# Minibinder variants against a Percomorphaceae SRCR domain-containing protein

Target: FSCRSSFLVWYLLRAVRLADGDNKCSGRVEVLRHDQWGTVCDHAWDLREADVVCLELGCGLAESALHGAAFGPGKGEIWLRHVQCSGHESSLTRCAVVLQTNSYCTHEDDAGVKCSGETPPLW

Starting binder: GQKIIIQDKGFTFDFEIEEEEYDMYDEMQKLFAGNEKVFRSFIDALKKKMKELGDGYKKNKKEFMKKFWKEFKKELANN

Structure prediction before any mutation:
Amino acid sequence: FSCRSSFLVWYLLRAVRLADGDNKCSGRVEVLRHDQWGTVCDHAWDLREADVVCLELGCGLAESALHGAAFGPGKGEIWLRHVQCSGHESSLTRCAVVLQTNSYCTHEDDAGVKCSGETPPLW
Amino acid sequence: GQKIIIQDKGFTFDFEIEEEEYDMYDEMQKLFAGNEKVFRSFIDALKKKMKELGDGYKKNKKEFMKKFWKEFKKELANN
Repeated sequence: FSCRSSFLVWYLLRAVRLADGDNKCSGRVEVLRHDQWGTVCDHAWDLREADVVCLELGCGLAESALHGAAFGPGKGEIWLRHVQCSGHESSLTRCAVVLQTNSYCTHEDDAGVKCSGETPPLW
Repeated sequence: GQKIIIQDKGFTFDFEIEEEEYDMYDEMQKLFAGNEKVFRSFIDALKKKMKELGDGYKKNKKEFMKKFWKEFKKELANN
């Protein structure tokens, strides 16, 4: 009796999602922690972070890194407040986060993306 | 793992965490947000501990931070 490796990989890839967008490759960025979906603050949010999200989800590169809850505010926790990606990380959850005192965020500051399209990896 | 960067002017300390350390990161983020005095105390204590250990903390920075964070919280509760 063995666990399916495809299921385990699929589960790990579900740590980031897009919500309330126009299609599956646009929306508010949400991150799963403690079995609860939360949001990402738009401070220092630019195309490098958006590219990581878009590529992680098989959605090509980012067209836009959106701010100010462009896809509406989320709910729950704001899990990431100052994300810094190089643009080449395999997942948003592998990017650096900076601990500092002056990052005030509410869900009016929820980060979003618009990706260029769907590019499923078949390898 | 997720890379955590602690920055204060010219000081930088980074380490990586896995899912089992997410609670620690969440605690730090909540404690430091809007609380410059606590963050300063944390940085000062961290620098002191790094000086005491020399390069020894570099072999496993995550385990160093886990132990340090536990001690720091204990000291904070005592004040």

Every structure and outcome here comes from a prediction model's reading of the interface, and none is a laboratory measurement.

## 1. Q7E

The binder mutation Q7E scores level with the starting design, which remains the baseline. On the binder's first strand, glutamine rests against target V98, whereas glutamate only grazes V98, L99 and Q100. Binder D26 also loses its hydrogen bond to target H34, at no evident cost.

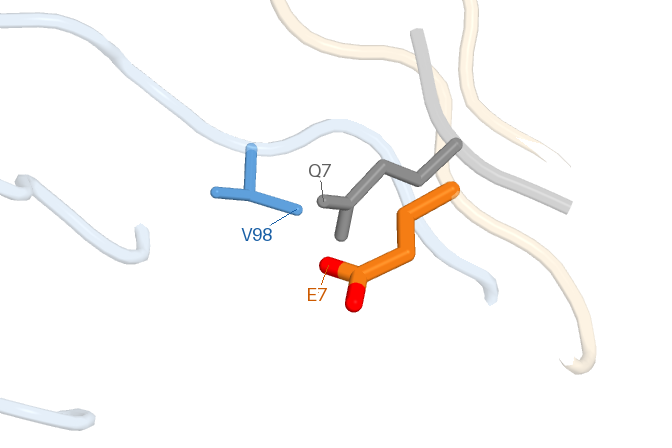
Q7E beside target V98, with the old side chain in gray, the new one in orange and target residues in blue. Throughout, dashed lines are the polar contacts of just the one model drawn; the text counts only contacts that most of the models share.

## 2. Q2E

Predicted affinity decreases with Q2E. Near the start of the binder strand, glutamine hydrogen-bonds to target R33 and lies against T93 and V97. Glutamate keeps only the V97 contact. Although it could in principle pair with arginine, no salt bridge forms, so the neutral amide seems to fit better.

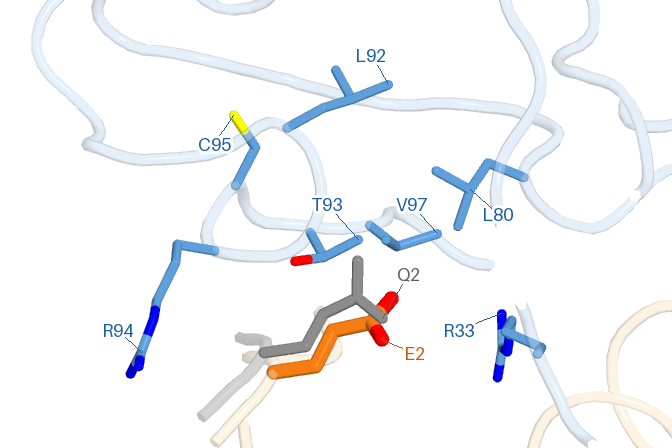
Q2E among target R33, T93, V97 and their neighbors.

## 3. Y25L

Y25L is a better predicted binder and becomes the baseline. Tyrosine in the binder's first helix touches target V97 and L99, while leucine reaches only V97. Meanwhile, binder Q29 gains contact with target V97, and binder F32 with target L99. Removing the bulky ring may let the helix settle against this hydrophobic patch.

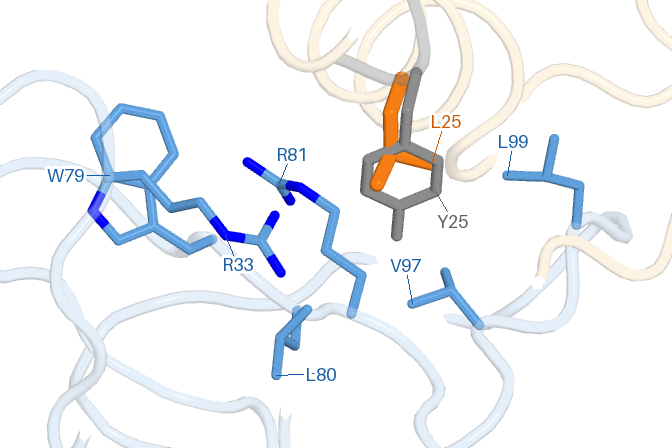
Y25L with target V97, L99 and nearby residues.

## 4. D23S+N35D+K67E

D23S+N35D+K67E scores above the baseline, and all three mutations carry forward. In the first helix, serine gives up aspartate's hydrogen bond to target H34. Binder loop position 35 loses a faint contact with target T101, as binder E36 also draws away from it. Position 67, in the fourth helix, makes no lasting target contact either way. These contacts do not explain the gain, and no single mutation can be credited.

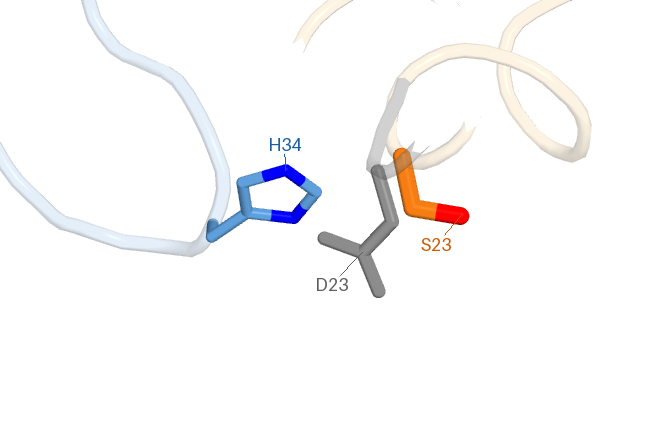
D23S next to target H34.

## 5. I5L

I5L leaves predicted affinity essentially unchanged and is not kept. Leucine loses isoleucine's contact with target A96 but preserves the backbone hydrogen bonds to target V97 and L99. This strand pairing appears to matter more than the side chain's exact shape.

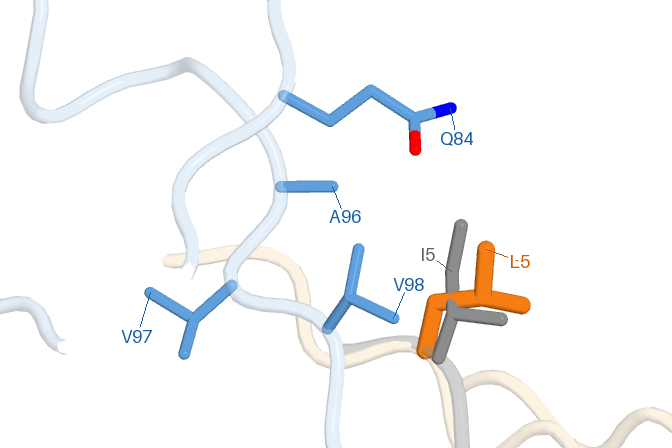
I5L facing target A96, V97 and V98.

## 6. Q29L

With Q29L, the design scores far below the baseline. This first-helix glutamine hydrogen-bonds to the backbone of target W79 and R81, and lies against R81 and V97. Leucine touches target R81 and L99 but cannot supply those bonds, which probably accounts for the drop. Binder Q2 also loses its hydrogen bond to target R33.

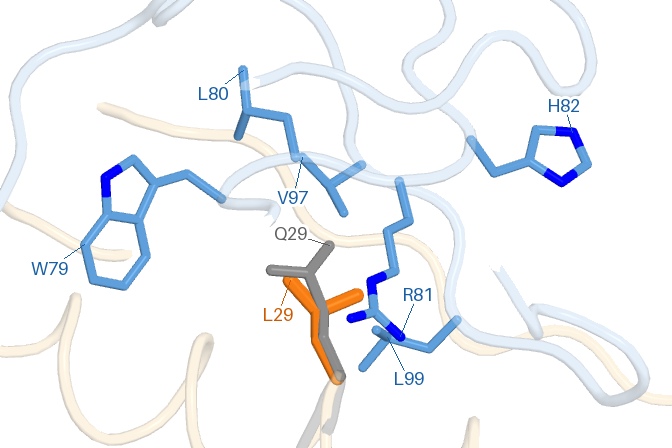
Q29L near target W79, R81, V97 and L99.

## 7. F39R

F39R scores about even with the baseline, which stands. Phenylalanine in the second helix covers target L99, Q100 and T101; arginine retains only T101. New contacts from binder Q29 to target L99 and from binder F32 to target Q100 may compensate.

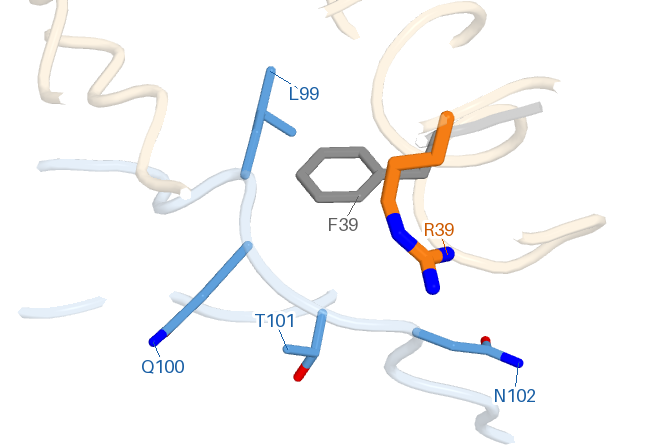
F39R alongside target L99, Q100 and T101.

## 8. I5A+S23W+Q29L

I5A+S23W+Q29L is a much poorer predicted binder. Alanine keeps the strand pairing, trading target A96 for V98, and tryptophan finds no stable partner. Leucine again forfeits the bonds to the backbone of target W79 and R81. Binder Q2 and Y22 also lose target R33. Since Q29L alone causes a large drop, it may be sufficient here, leaving the other mutations' effects unresolved.

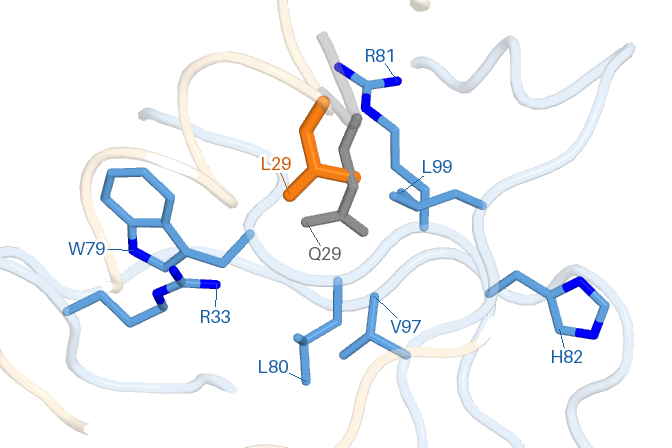
Q29L with target R33, W79, R81 and surrounding residues.

## 9. K3N+L25M+A33G

For K3N+L25M+A33G, predicted affinity decreases. Asparagine preserves lysine's contact with target A96 and backbone bond to V97, and methionine still meets target V97. Glycine at binder position 33 loses alanine's contact with target R81 and merely brushes S103 and Y104. That loss, or glycine's tendency to loosen a helix, could be responsible, but the mutation is not tested alone.

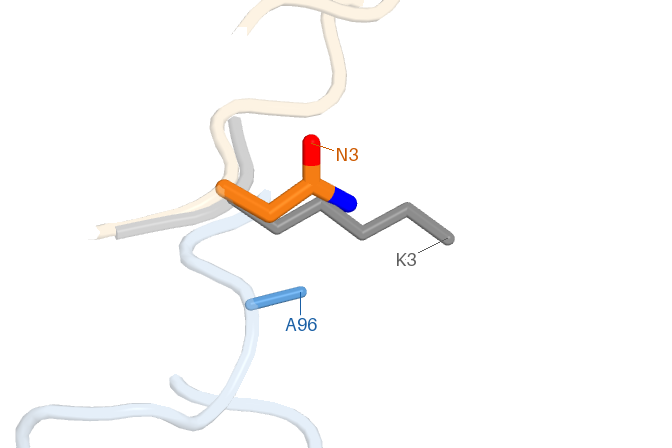
K3N beside target A96.

## 10. Q29R+F32K+E36K

Q29R+F32K+E36K scores far below the baseline. The model cannot place this variant reliably, so its contacts are unknown. The mutations remove the glutamine that bonds to the target backbone, the phenylalanine against target L99 and a glutamate skimming target T101. All three introduce positive charge, which may be unwelcome near target R81 and the hydrophobic patch.

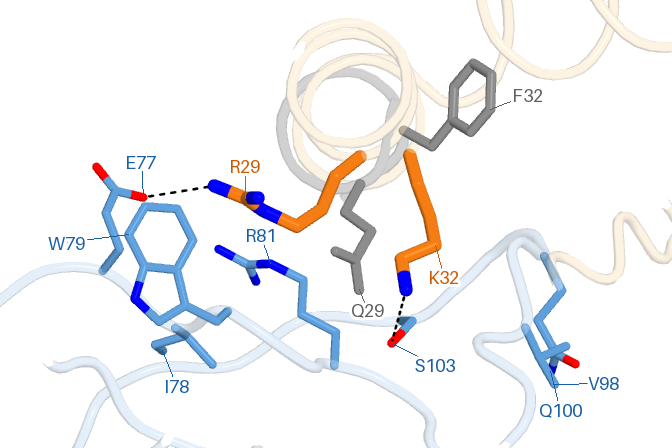
Q29R and F32K in the region of target W79, R81 and Q100.

## 11. L25G

Predicted affinity holds roughly steady with L25G, and leucine stays. Glycine gives up the contact with target V97, while binder Q29 loses side-chain contact with target R81 and gains L99. This tolerance suggests that Y25L helps more by removing tyrosine than through leucine's own contact.

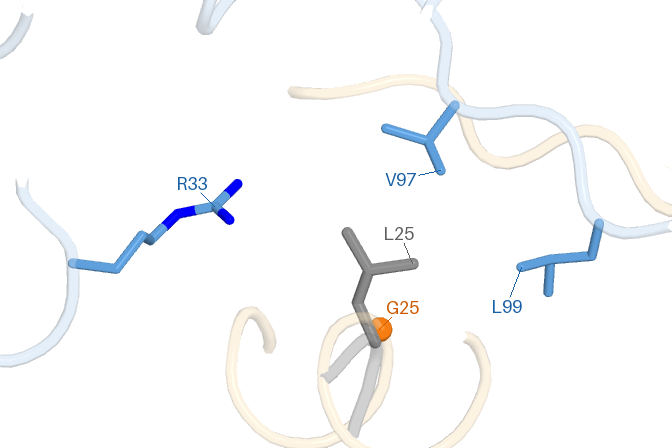
L25G near target R33, V97 and L99.

## 12. K3M

K3M scores on a par with the baseline and is set aside. Like lysine, methionine lies against target A96 and maintains the backbone bond to V97, so the positive charge appears dispensable. Binder Q2 adds a hydrogen bond to the backbone of target T93 without apparent benefit.

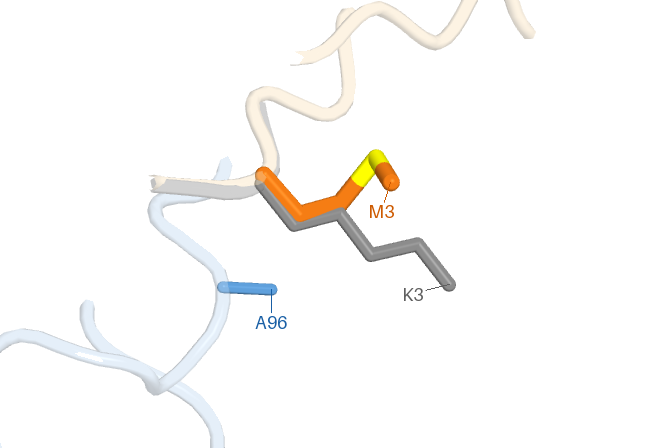
K3M next to target A96.

## 13. K3E+Y22P+F39Q

K3E+Y22P+F39Q is a comparable predicted binder, so the baseline is unchanged. Glutamate keeps the contacts of position 3, while proline in the first helix loses most of tyrosine's contact with target R33. Glutamine at 39 leaves target L99 and Q100, retains T101 and hydrogen-bonds to the backbone of N102. Binder Q7 gains a backbone bond to target T101, and binder Q2 swaps its bond to target R33 for one to T93. Gains and losses may cancel.

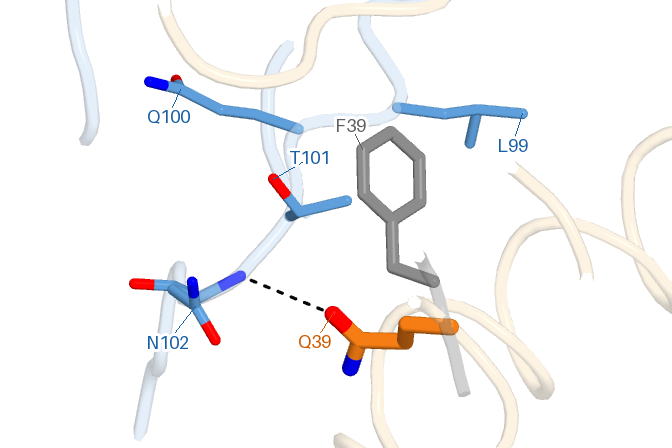
F39Q with target L99, Q100, T101 and N102.

## 14. K3Y

K3Y makes little difference to predicted affinity and is not adopted. Tyrosine keeps the same contact with target A96 and backbone bond to V97. The position evidently has room for a ring but gains nothing from it.

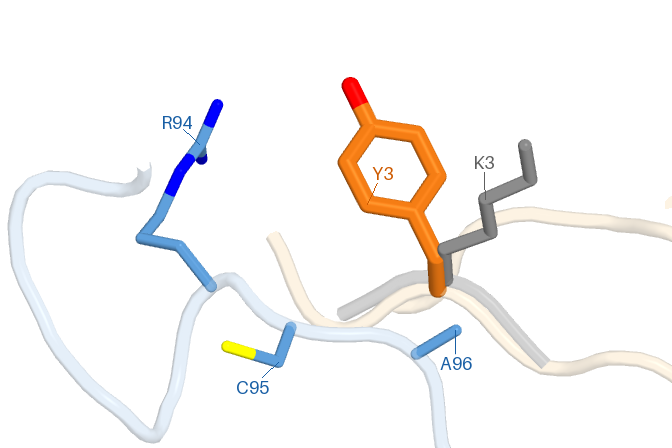
K3Y beside target R94, C95 and A96.

## 15. Q7E

Applied to the current baseline, Q7E again scores about the same and is not retained. Glutamate loses contact with target V98, but the backbone bond to target L99 persists. The main chain seems to be the more important contribution here.

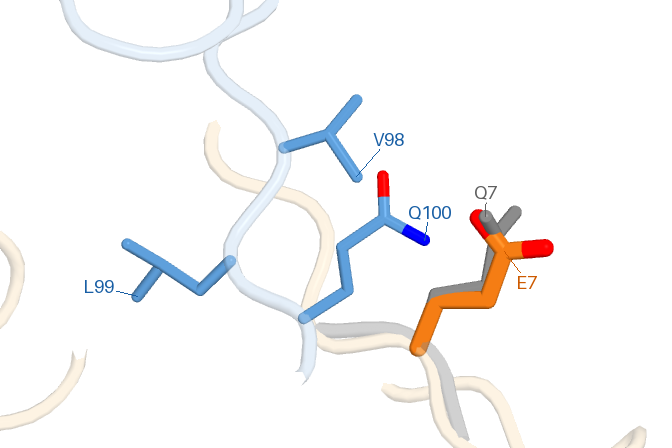
Q7E along target V98, L99 and Q100.

## 16. I4N+I5M+K30Y

Predicted affinity decreases sharply with I4N+I5M+K30Y. Polar asparagine only skims target L99, where isoleucine sat snugly. Methionine keeps the strand pairing but loses target A96, much like the tolerated I5L. In the first helix, tyrosine abolishes lysine's salt bridge to target E77. Binder F15 and L25 gain contact with target L99 without rescuing the variant. I4N and K30Y are the likelier causes, though their effects cannot be separated.

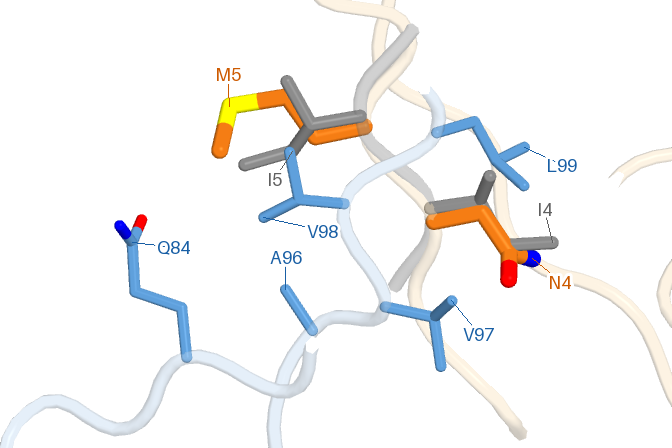
I5M and I4N against target A96, V97, V98 and L99.

## 17. K3N+Q7D+D26N

K3N+Q7D+D26N is a far poorer predicted binder. No dependable binding arrangement emerges, so only the earlier contacts can guide interpretation. In the baseline, binder D26 forms a salt bridge with target R33, hydrogen-bonds to H34 and touches W79. Neutralizing it is a plausible cause. However, Q7D shortens a side chain that meets target V98, and K3N appears in another poorer variant, so either could contribute.

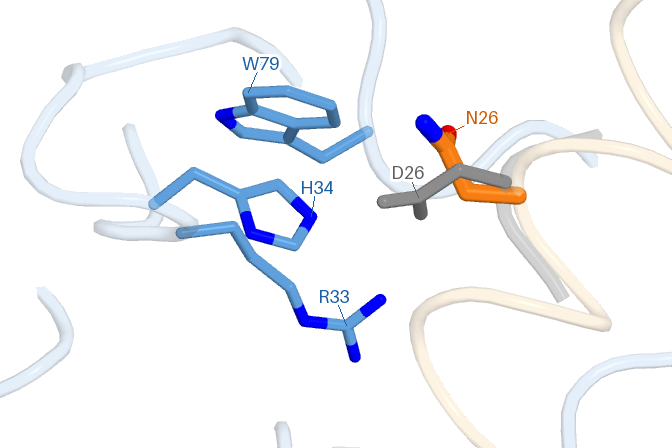
D26N near target R33, H34 and W79, with the variant superimposed on the earlier design's pose.

## The resulting design

The best design comes from variant 4 and carries D23S+Y25L+N35D+K67E. It scores far above the starting binder, and its interface is predicted with confidence.

Final binder: GQKIIIQDKGFTFDFEIEEEEYSMLDEMQKLFAGDEKVFRSFIDALKKKMKELGDGYKKNKKEFMKEFWKEFKKELANN

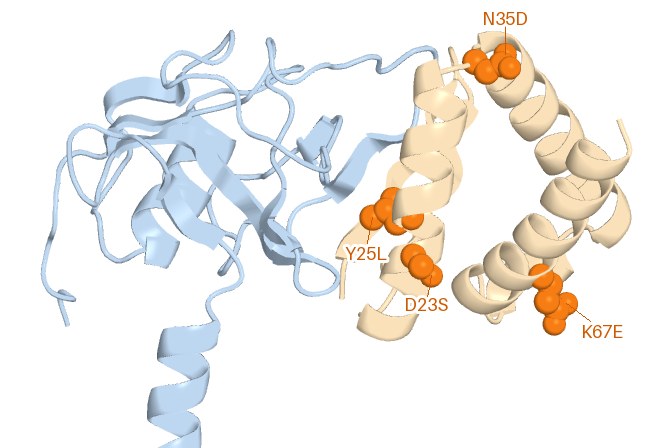
The whole final complex, with the target in pale blue, the binder in pale orange and side chains that differ from the start as orange spheres.

## What the predictions favor

The predictions favor a binder strand that pairs with target V97 and L99 through the backbone of positions 3, 5 and 7. Side chains there have some latitude: methionine or tyrosine at 3, leucine at 5 and glutamate at 7 are each tolerated. Hydrophobic binder residues I4, I6, M28 and F32 surround target L99, and polar replacements at 4 or 32 occur only in much poorer combined variants.

The clearest side-chain preference is for glutamine at binder position 29, where it hydrogen-bonds to the backbone of target W79 and R81. Glutamine also scores above glutamate at 2. An acid at 26 facing target R33, a base at 30 facing target E77 and alanine at 33 against target R81 look worth keeping, although that evidence comes from combined mutations.

Binder position 25 favors something smaller than tyrosine, while 39 tolerates polar side chains. S23, D35 and E67 are supported only as a group. The changes to avoid are leucine at 29, added positive charge across 29, 32 and 36, and loss of the charge pairs beside the target's hydrophobic patch.